A phenylalanine on a loop, flanked by acidic residues, marked the binding site on the target, a HypC/HybG/HupF family hydrogenase formation chaperone from Clostridium. The binder was a nanobody. All structures and effects described here are predictions from a structural model, and none was verified by experiment.

Target sequence: MGITIPLKVIEIKGNEAVGEINGMRKNVRIDFIDSLEEGDYILINSGVALNKVSKKDALEIKEYMDSMSKL

Starting nanobody: QVQLVESGGGLVQAGGSLTLSCVASGRTFSINAMGWFRQAPGKEREFVAAIGWSSGITNYADSVKGRFTISRDDAKNTVYLQMNSLKPEETAVYYCAALAESPDGRPGSIDEYWGQGTQVTVSS

Residues are numbered sequentially along each chain, not by an antibody scheme. In the starting design, which served as the first lead, binder residues A33, F37, F47, A50, A97 and L99 surrounded that phenylalanine, target F32. CDR2 lay against target L50, while CDR3 met target R29 and D31.

The F29S mutant scored about level with the starting design and was not kept. Neither phenylalanine nor serine at this CDR1 position made a lasting contact with the target, which probably explains why the ring was dispensable.

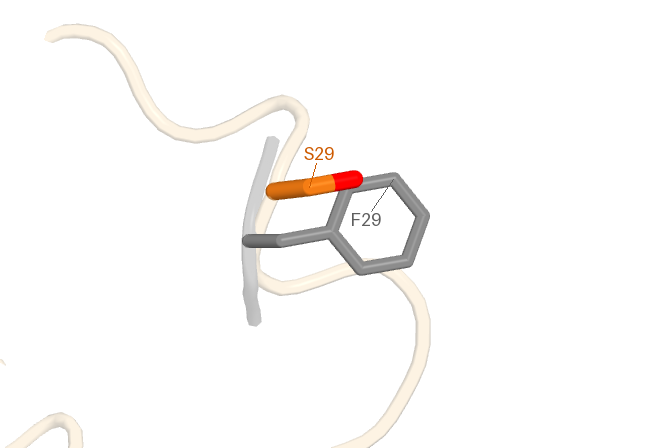
Close-up of F29S, with the old side chain gray and the new one orange; target residues, blue in other close-ups, are too distant to be drawn. Throughout, dashed lines are the polar contacts of just the one model drawn; some don't hold up in repeat predictions, and the text doesn't count them.

With L99S, predicted affinity decreased sharply. The CDR3 leucine had rested against target R29, D31, F32 and V48, and with serine the nanobody could not be placed reliably. A small polar side chain presumably could not replace that broad nonpolar surface.

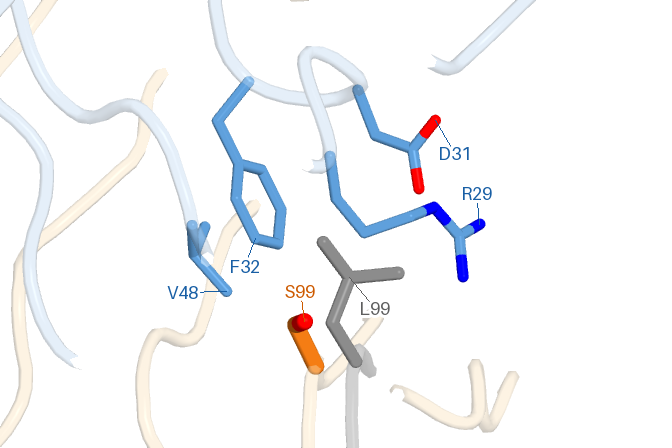
L99S beside target R29, D31, F32 and V48.

The triple mutant I51Y/I57Y/E112Y scored far below the current lead. In CDR2, I57 had leaned on target L50 and I51 had grazed it, while E112 in CDR3 had formed a salt bridge with target R29. Three bulky rings may have been hard to accommodate, but no dependable complex emerged to show which mattered.

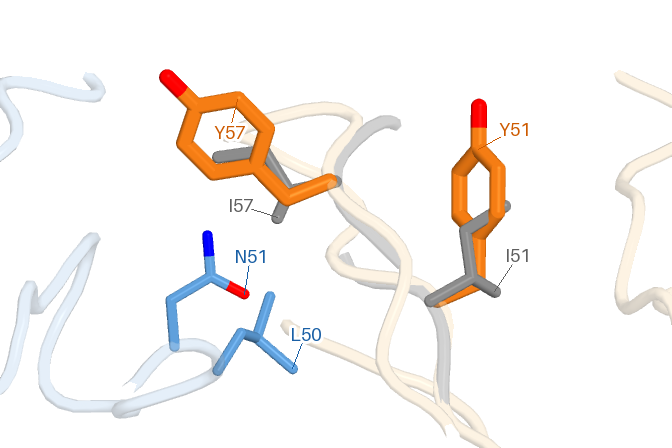
I51Y and I57Y superimposed on the lead's pose, near target L50 and N51.

Computed binding went up with E112R, and this mutant became the current lead. The glutamate had paired with target R29 while lying near the like charge of target D31. Arginine reversed the arrangement, bridging to D31 and lying near R29. Each residue thus met both an attraction and a repulsion, so the gain may reflect better geometry or a better match to this acidic loop. An unfavorable approach between binder D62 and target D34 also disappeared.

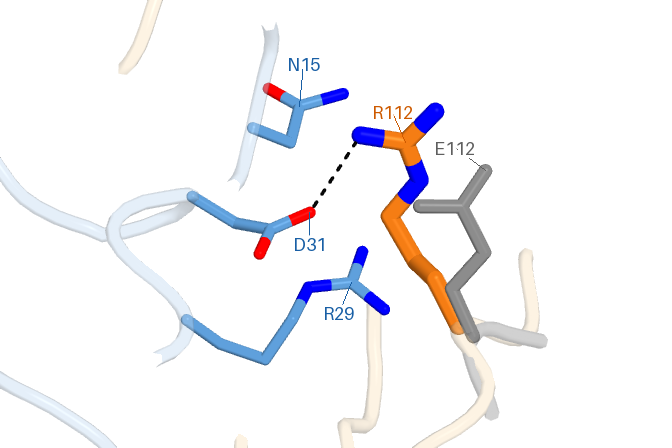
E112R with target N15, R29 and D31.

Adding S55V increased predicted affinity, and the mutation was carried forward with E112R. The CDR2 serine had only brushed target N45 and L50, whereas valine settled against target G2 and N45. Its compact branched side chain probably filled spare room, enough to outweigh a lost hydrogen bond from binder N59 to the backbone of target L50.

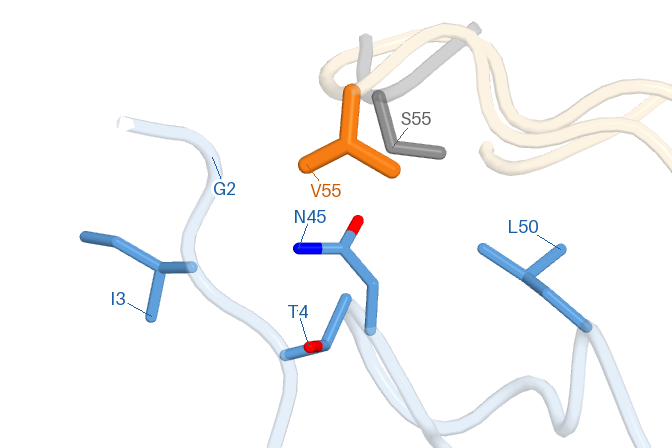
S55V among target G2, T4, N45 and L50.

At the same position, V55Y was predicted to bind more weakly than the current lead. Tyrosine stayed against target G2 and hydrogen-bonded to its backbone, but gave up target N45. Elsewhere, binder N59 regained its bond to target L50, while binder I110 lost touch with target G47. Valine had now beaten both a smaller and a larger residue, suggesting that fit mattered more here than added hydrogen bonds.

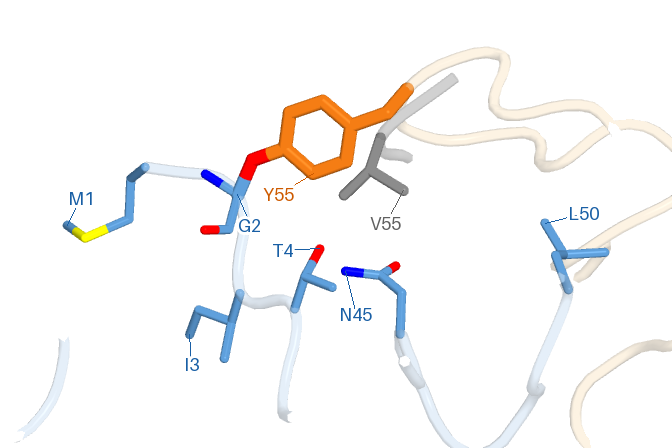
V55Y near target M1, G2, T4 and N45.

Computed binding fell steeply for the CDR2 mutant V55I/I57P/N59R. Isoleucine barely reached target G2, and proline kept target L50 but lost target T4. Arginine preserved the hydrogen bond to the backbone of target F32, touched target I33 and L50, and added a salt bridge with target D34. Poorer packing or proline's backbone constraint may have outweighed these gains, although the three effects could not be separated.

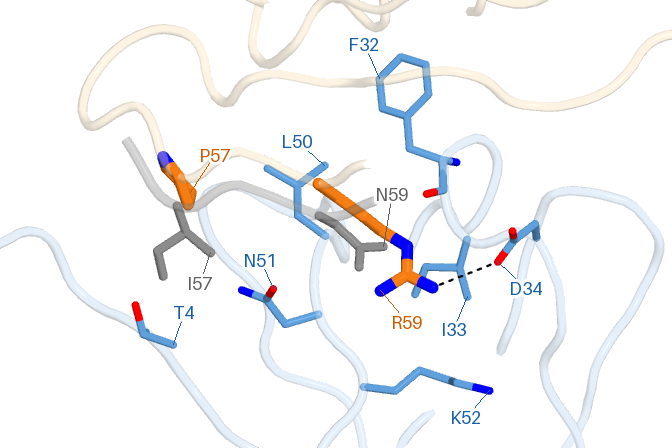
I57P and N59R with target T4, F32, I33, D34 and L50.

G52T/I57L/L99K underperformed by a wide margin in silico, with no well-defined binding mode. In the current lead, G52 had skimmed target L50, and I57 had contacted target T4 and L50. Placing a charged lysine where binder L99 had covered target F32 and V48 was a plausible cause, but the CDR2 mutations could also have contributed.

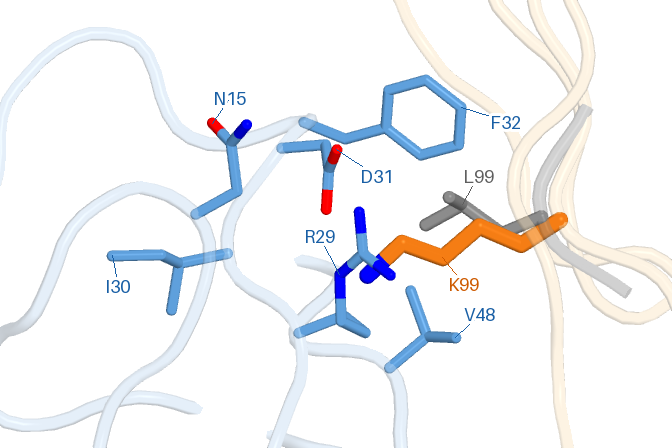
L99K overlaid on the lead's pose, with target R29, D31, F32 and V48.

A33Q left predicted affinity essentially unchanged, so alanine was retained. The CDR1 glutamine kept the contact with target F32, reached target V48 and hydrogen-bonded to the backbone of target A49. The cost of removing water from an amide may have cancelled the benefit, as may shifts nearby, including binder V55 parting from target N45.

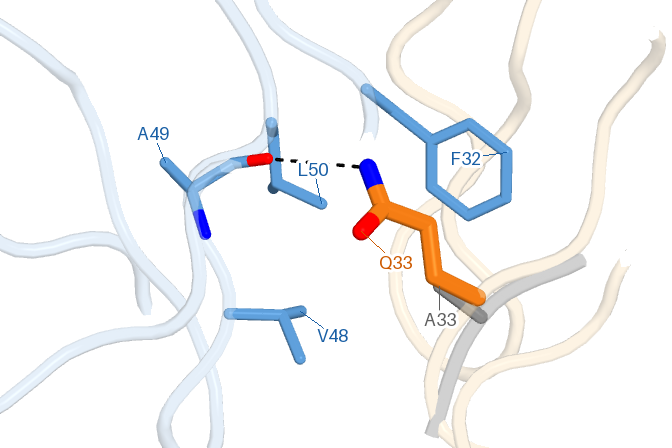
A33Q beside target F32, V48, A49 and L50.

The L99I mutant scored below the current lead. Isoleucine touched the same target residues as leucine, namely R29, D31, F32 and V48, so the contacts did not explain the decrease. Branching closer to the backbone may have made the fit less comfortable.

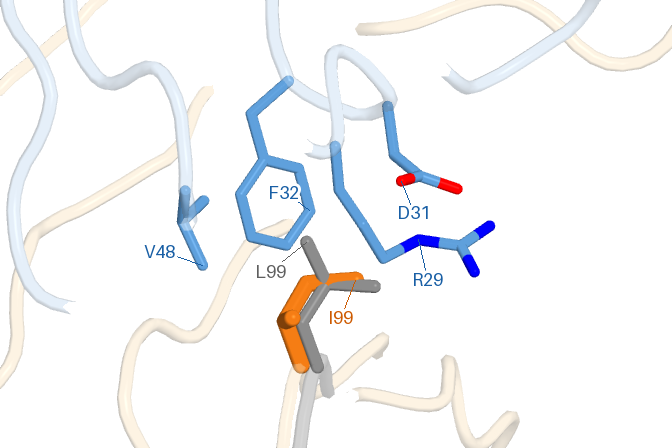
L99I against target R29, D31, F32 and V48.

N32L/S54N/T58S was predicted to bind more tightly and became the current lead. In CDR1, binder N32 had hydrogen-bonded to the backbone of target S46; leucine instead made a nonpolar contact with target V48. In CDR2, position 54 exchanged a hydrogen bond to target N45 for one between its own backbone and that of target G2, while position 58 stayed at the fringe, near target N51. Either new interaction could have helped, but none of the mutations was tested alone.

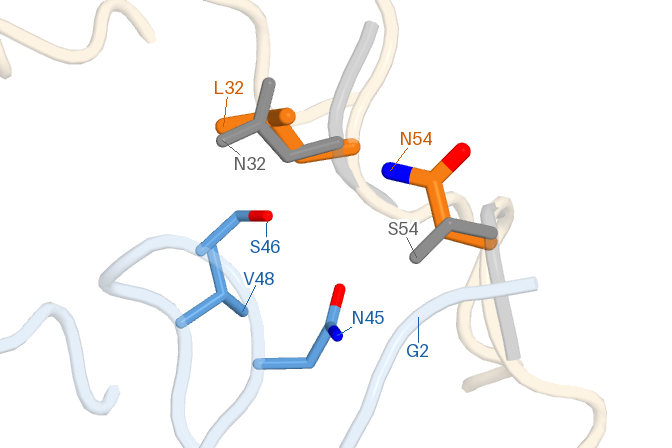
N32L and S54N with target G2, N45, S46 and V48.

Predicted affinity decreased greatly with S58G/L99F/R112S. Glycine made no consistent contact, phenylalanine kept target D31, F32 and V48 but lost target R29, and serine gave up the salt bridge to D31. The backbone hydrogen bond from binder I110 to target R29 also vanished, as did the contact of binder A97 with target F32. Together these losses suggested a general loosening of CDR3.

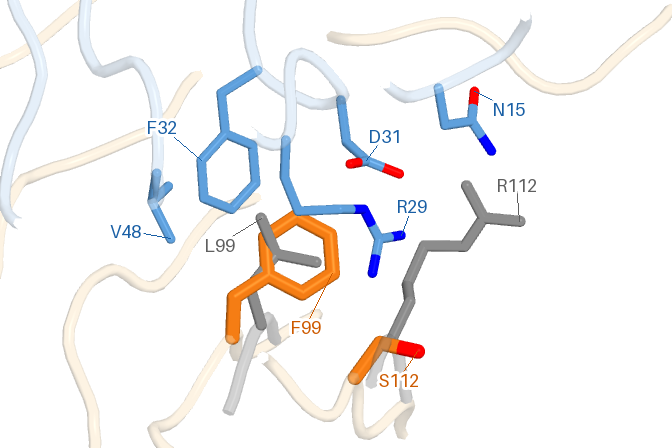
L99F and R112S near target R29, D31, F32 and V48.

On its own, L99R drove computed binding far down, and no credible docked arrangement remained. Although target D31 offered a potential charge partner, target R29 was also close, and the leucine had covered nonpolar target F32 and V48. Arginine, useful at binder position 112, apparently did not suit this more hydrophobic spot.

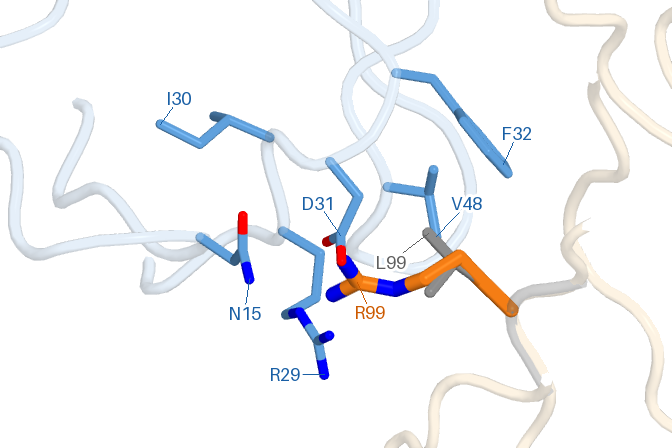
L99R placed on the lead's pose, among target R29, D31, F32 and V48.

The CDR1 mutant G35L was predicted to bind far more weakly, and its position on the target was uncertain. The glycine had made only glancing contact with target F32. Its lack of a side chain probably left room for the ring, so even a residue with little direct contact could be important.

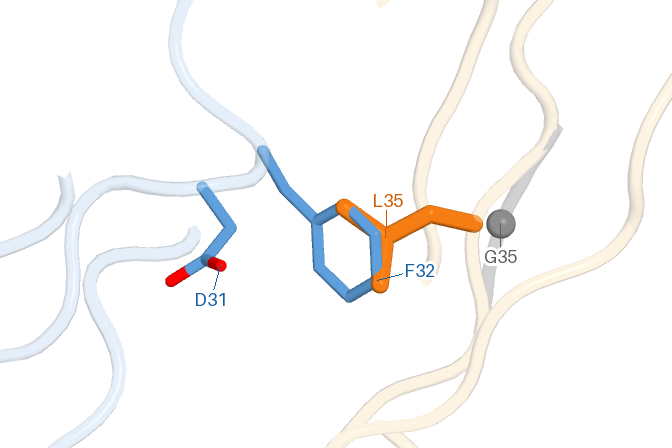
L35 of the G35L mutant superimposed on the lead's pose, beside target D31 and F32.

L32W/M34A/A97P underperformed the current lead in silico. Tryptophan spread across target N45, S46 and V48, while binder position 34 still grazed target F32 and position 97 still pressed against it. However, binder N54 lost its backbone bond to target G2, and binder I110 traded target G47 for V48. The broader contact may have come at the expense of loop placement, though no single mutation could be blamed.

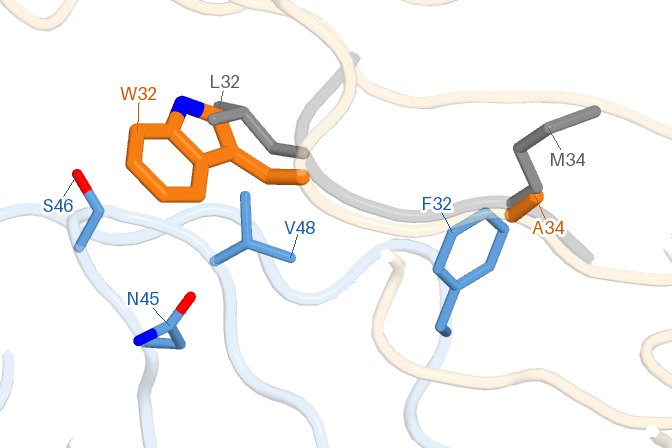
L32W and M34A with target F32, N45, S46 and V48.

For G52I/N59S/R112Q, predicted affinity dropped heavily. The mutations added bulk beside target L50, shortened the side chain that had bonded to the backbone of target F32, and removed the charge paired with target D31. Any of these might have hurt, and the modelled complex was too uncertain to distinguish among them.

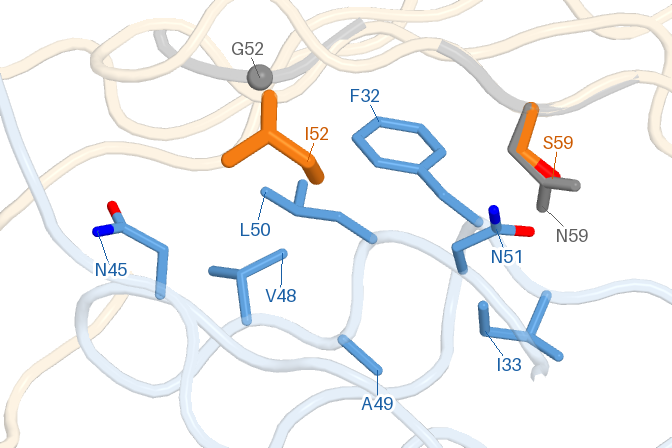
G52I and N59S overlaid on the lead's pose, near target F32, I33, L50 and N51.

V55S/I57H/I110Q scored far below the current lead. Serine lost the valine's close fit against target G2, T4 and N45, and neighboring binder N54 lost its bond to G2. Histidine still met target L50, and the CDR3 glutamine kept its backbone bond to target R29 but no longer touched target G47. The result agreed with the earlier preference for valine at position 55 without isolating it.

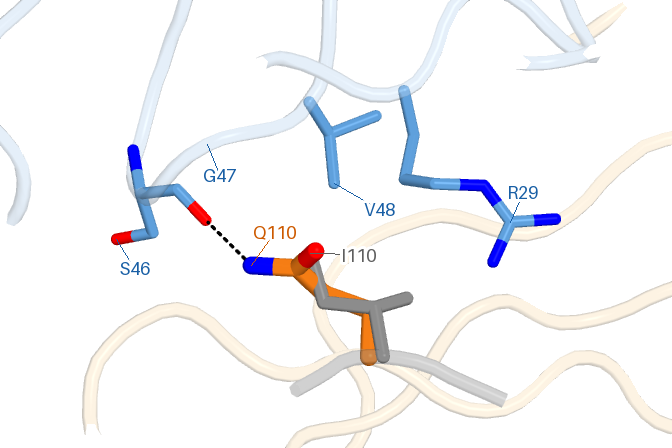
I110Q beside target R29, S46, G47 and V48.

Computed binding went down sharply with N54Y/L99I/R112K. Tyrosine lost the backbone bond to target G2, isoleucine no longer reached target R29, and binder I110 parted from target G47, although lysine maintained the salt bridge with target D31. L99I had been unfavorable alone in an earlier lead and probably accounted for part of the decrease.

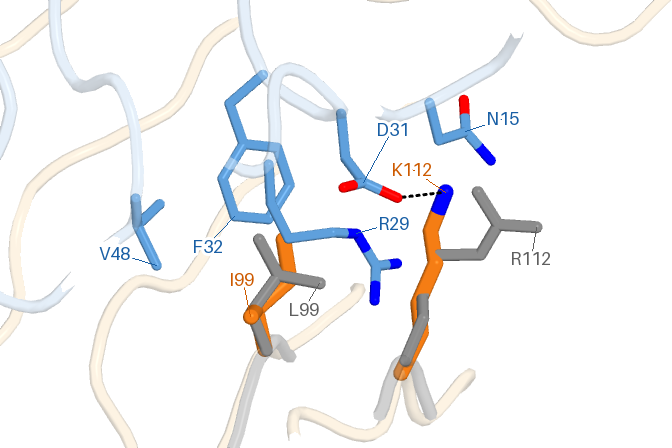
L99I and R112K with target R29, D31, F32 and V48.

The best design overall was therefore N32L/S54N/S55V/T58S/E112R, which was predicted to bind far more tightly than the starting nanobody, through a confidently modelled interface.

Final nanobody: QVQLVESGGGLVQAGGSLTLSCVASGRTFSILAMGWFRQAPGKEREFVAAIGWNVGISNYADSVKGRFTISRDDAKNTVYLQMNSLKPEETAVYYCAALAESPDGRPGSIDRYWGQGTQVTVSS

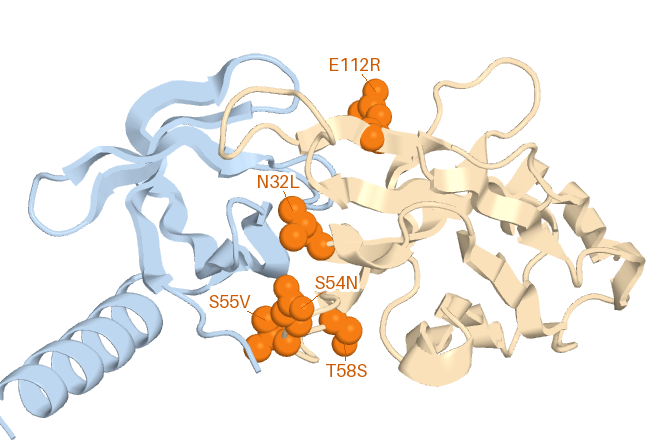
The whole final complex, with the target pale blue, the binder pale orange and the side chains that differ from the start as orange spheres.

Taken together, the predictions favored a binder that enclosed target F32 in a nonpolar pocket, built from aromatic F37 and F47, small A50 and A97, and alanine or glutamine at 33, with G35 apparently leaving space. Leucine was preferred at binder position 99, where serine, arginine and even isoleucine each lowered predicted affinity.

Around this pocket, they favored arginine at binder position 112 facing target D31, a compact valine at 55 against target G2 and N45, and aliphatic residues at 32, 57 and 110, although those three were only varied in combinations. Hydrogen bonds involving backbone atoms tied binder N54, N59 and I110 to target G2, F32 and R29, respectively. The changes to avoid were bulk at binder position 35, a polar or positively charged residue at 99, and tyrosine at 55. Extra hydrogen bonds or salt bridges did not by themselves ensure tighter predicted binding when existing packing was lost.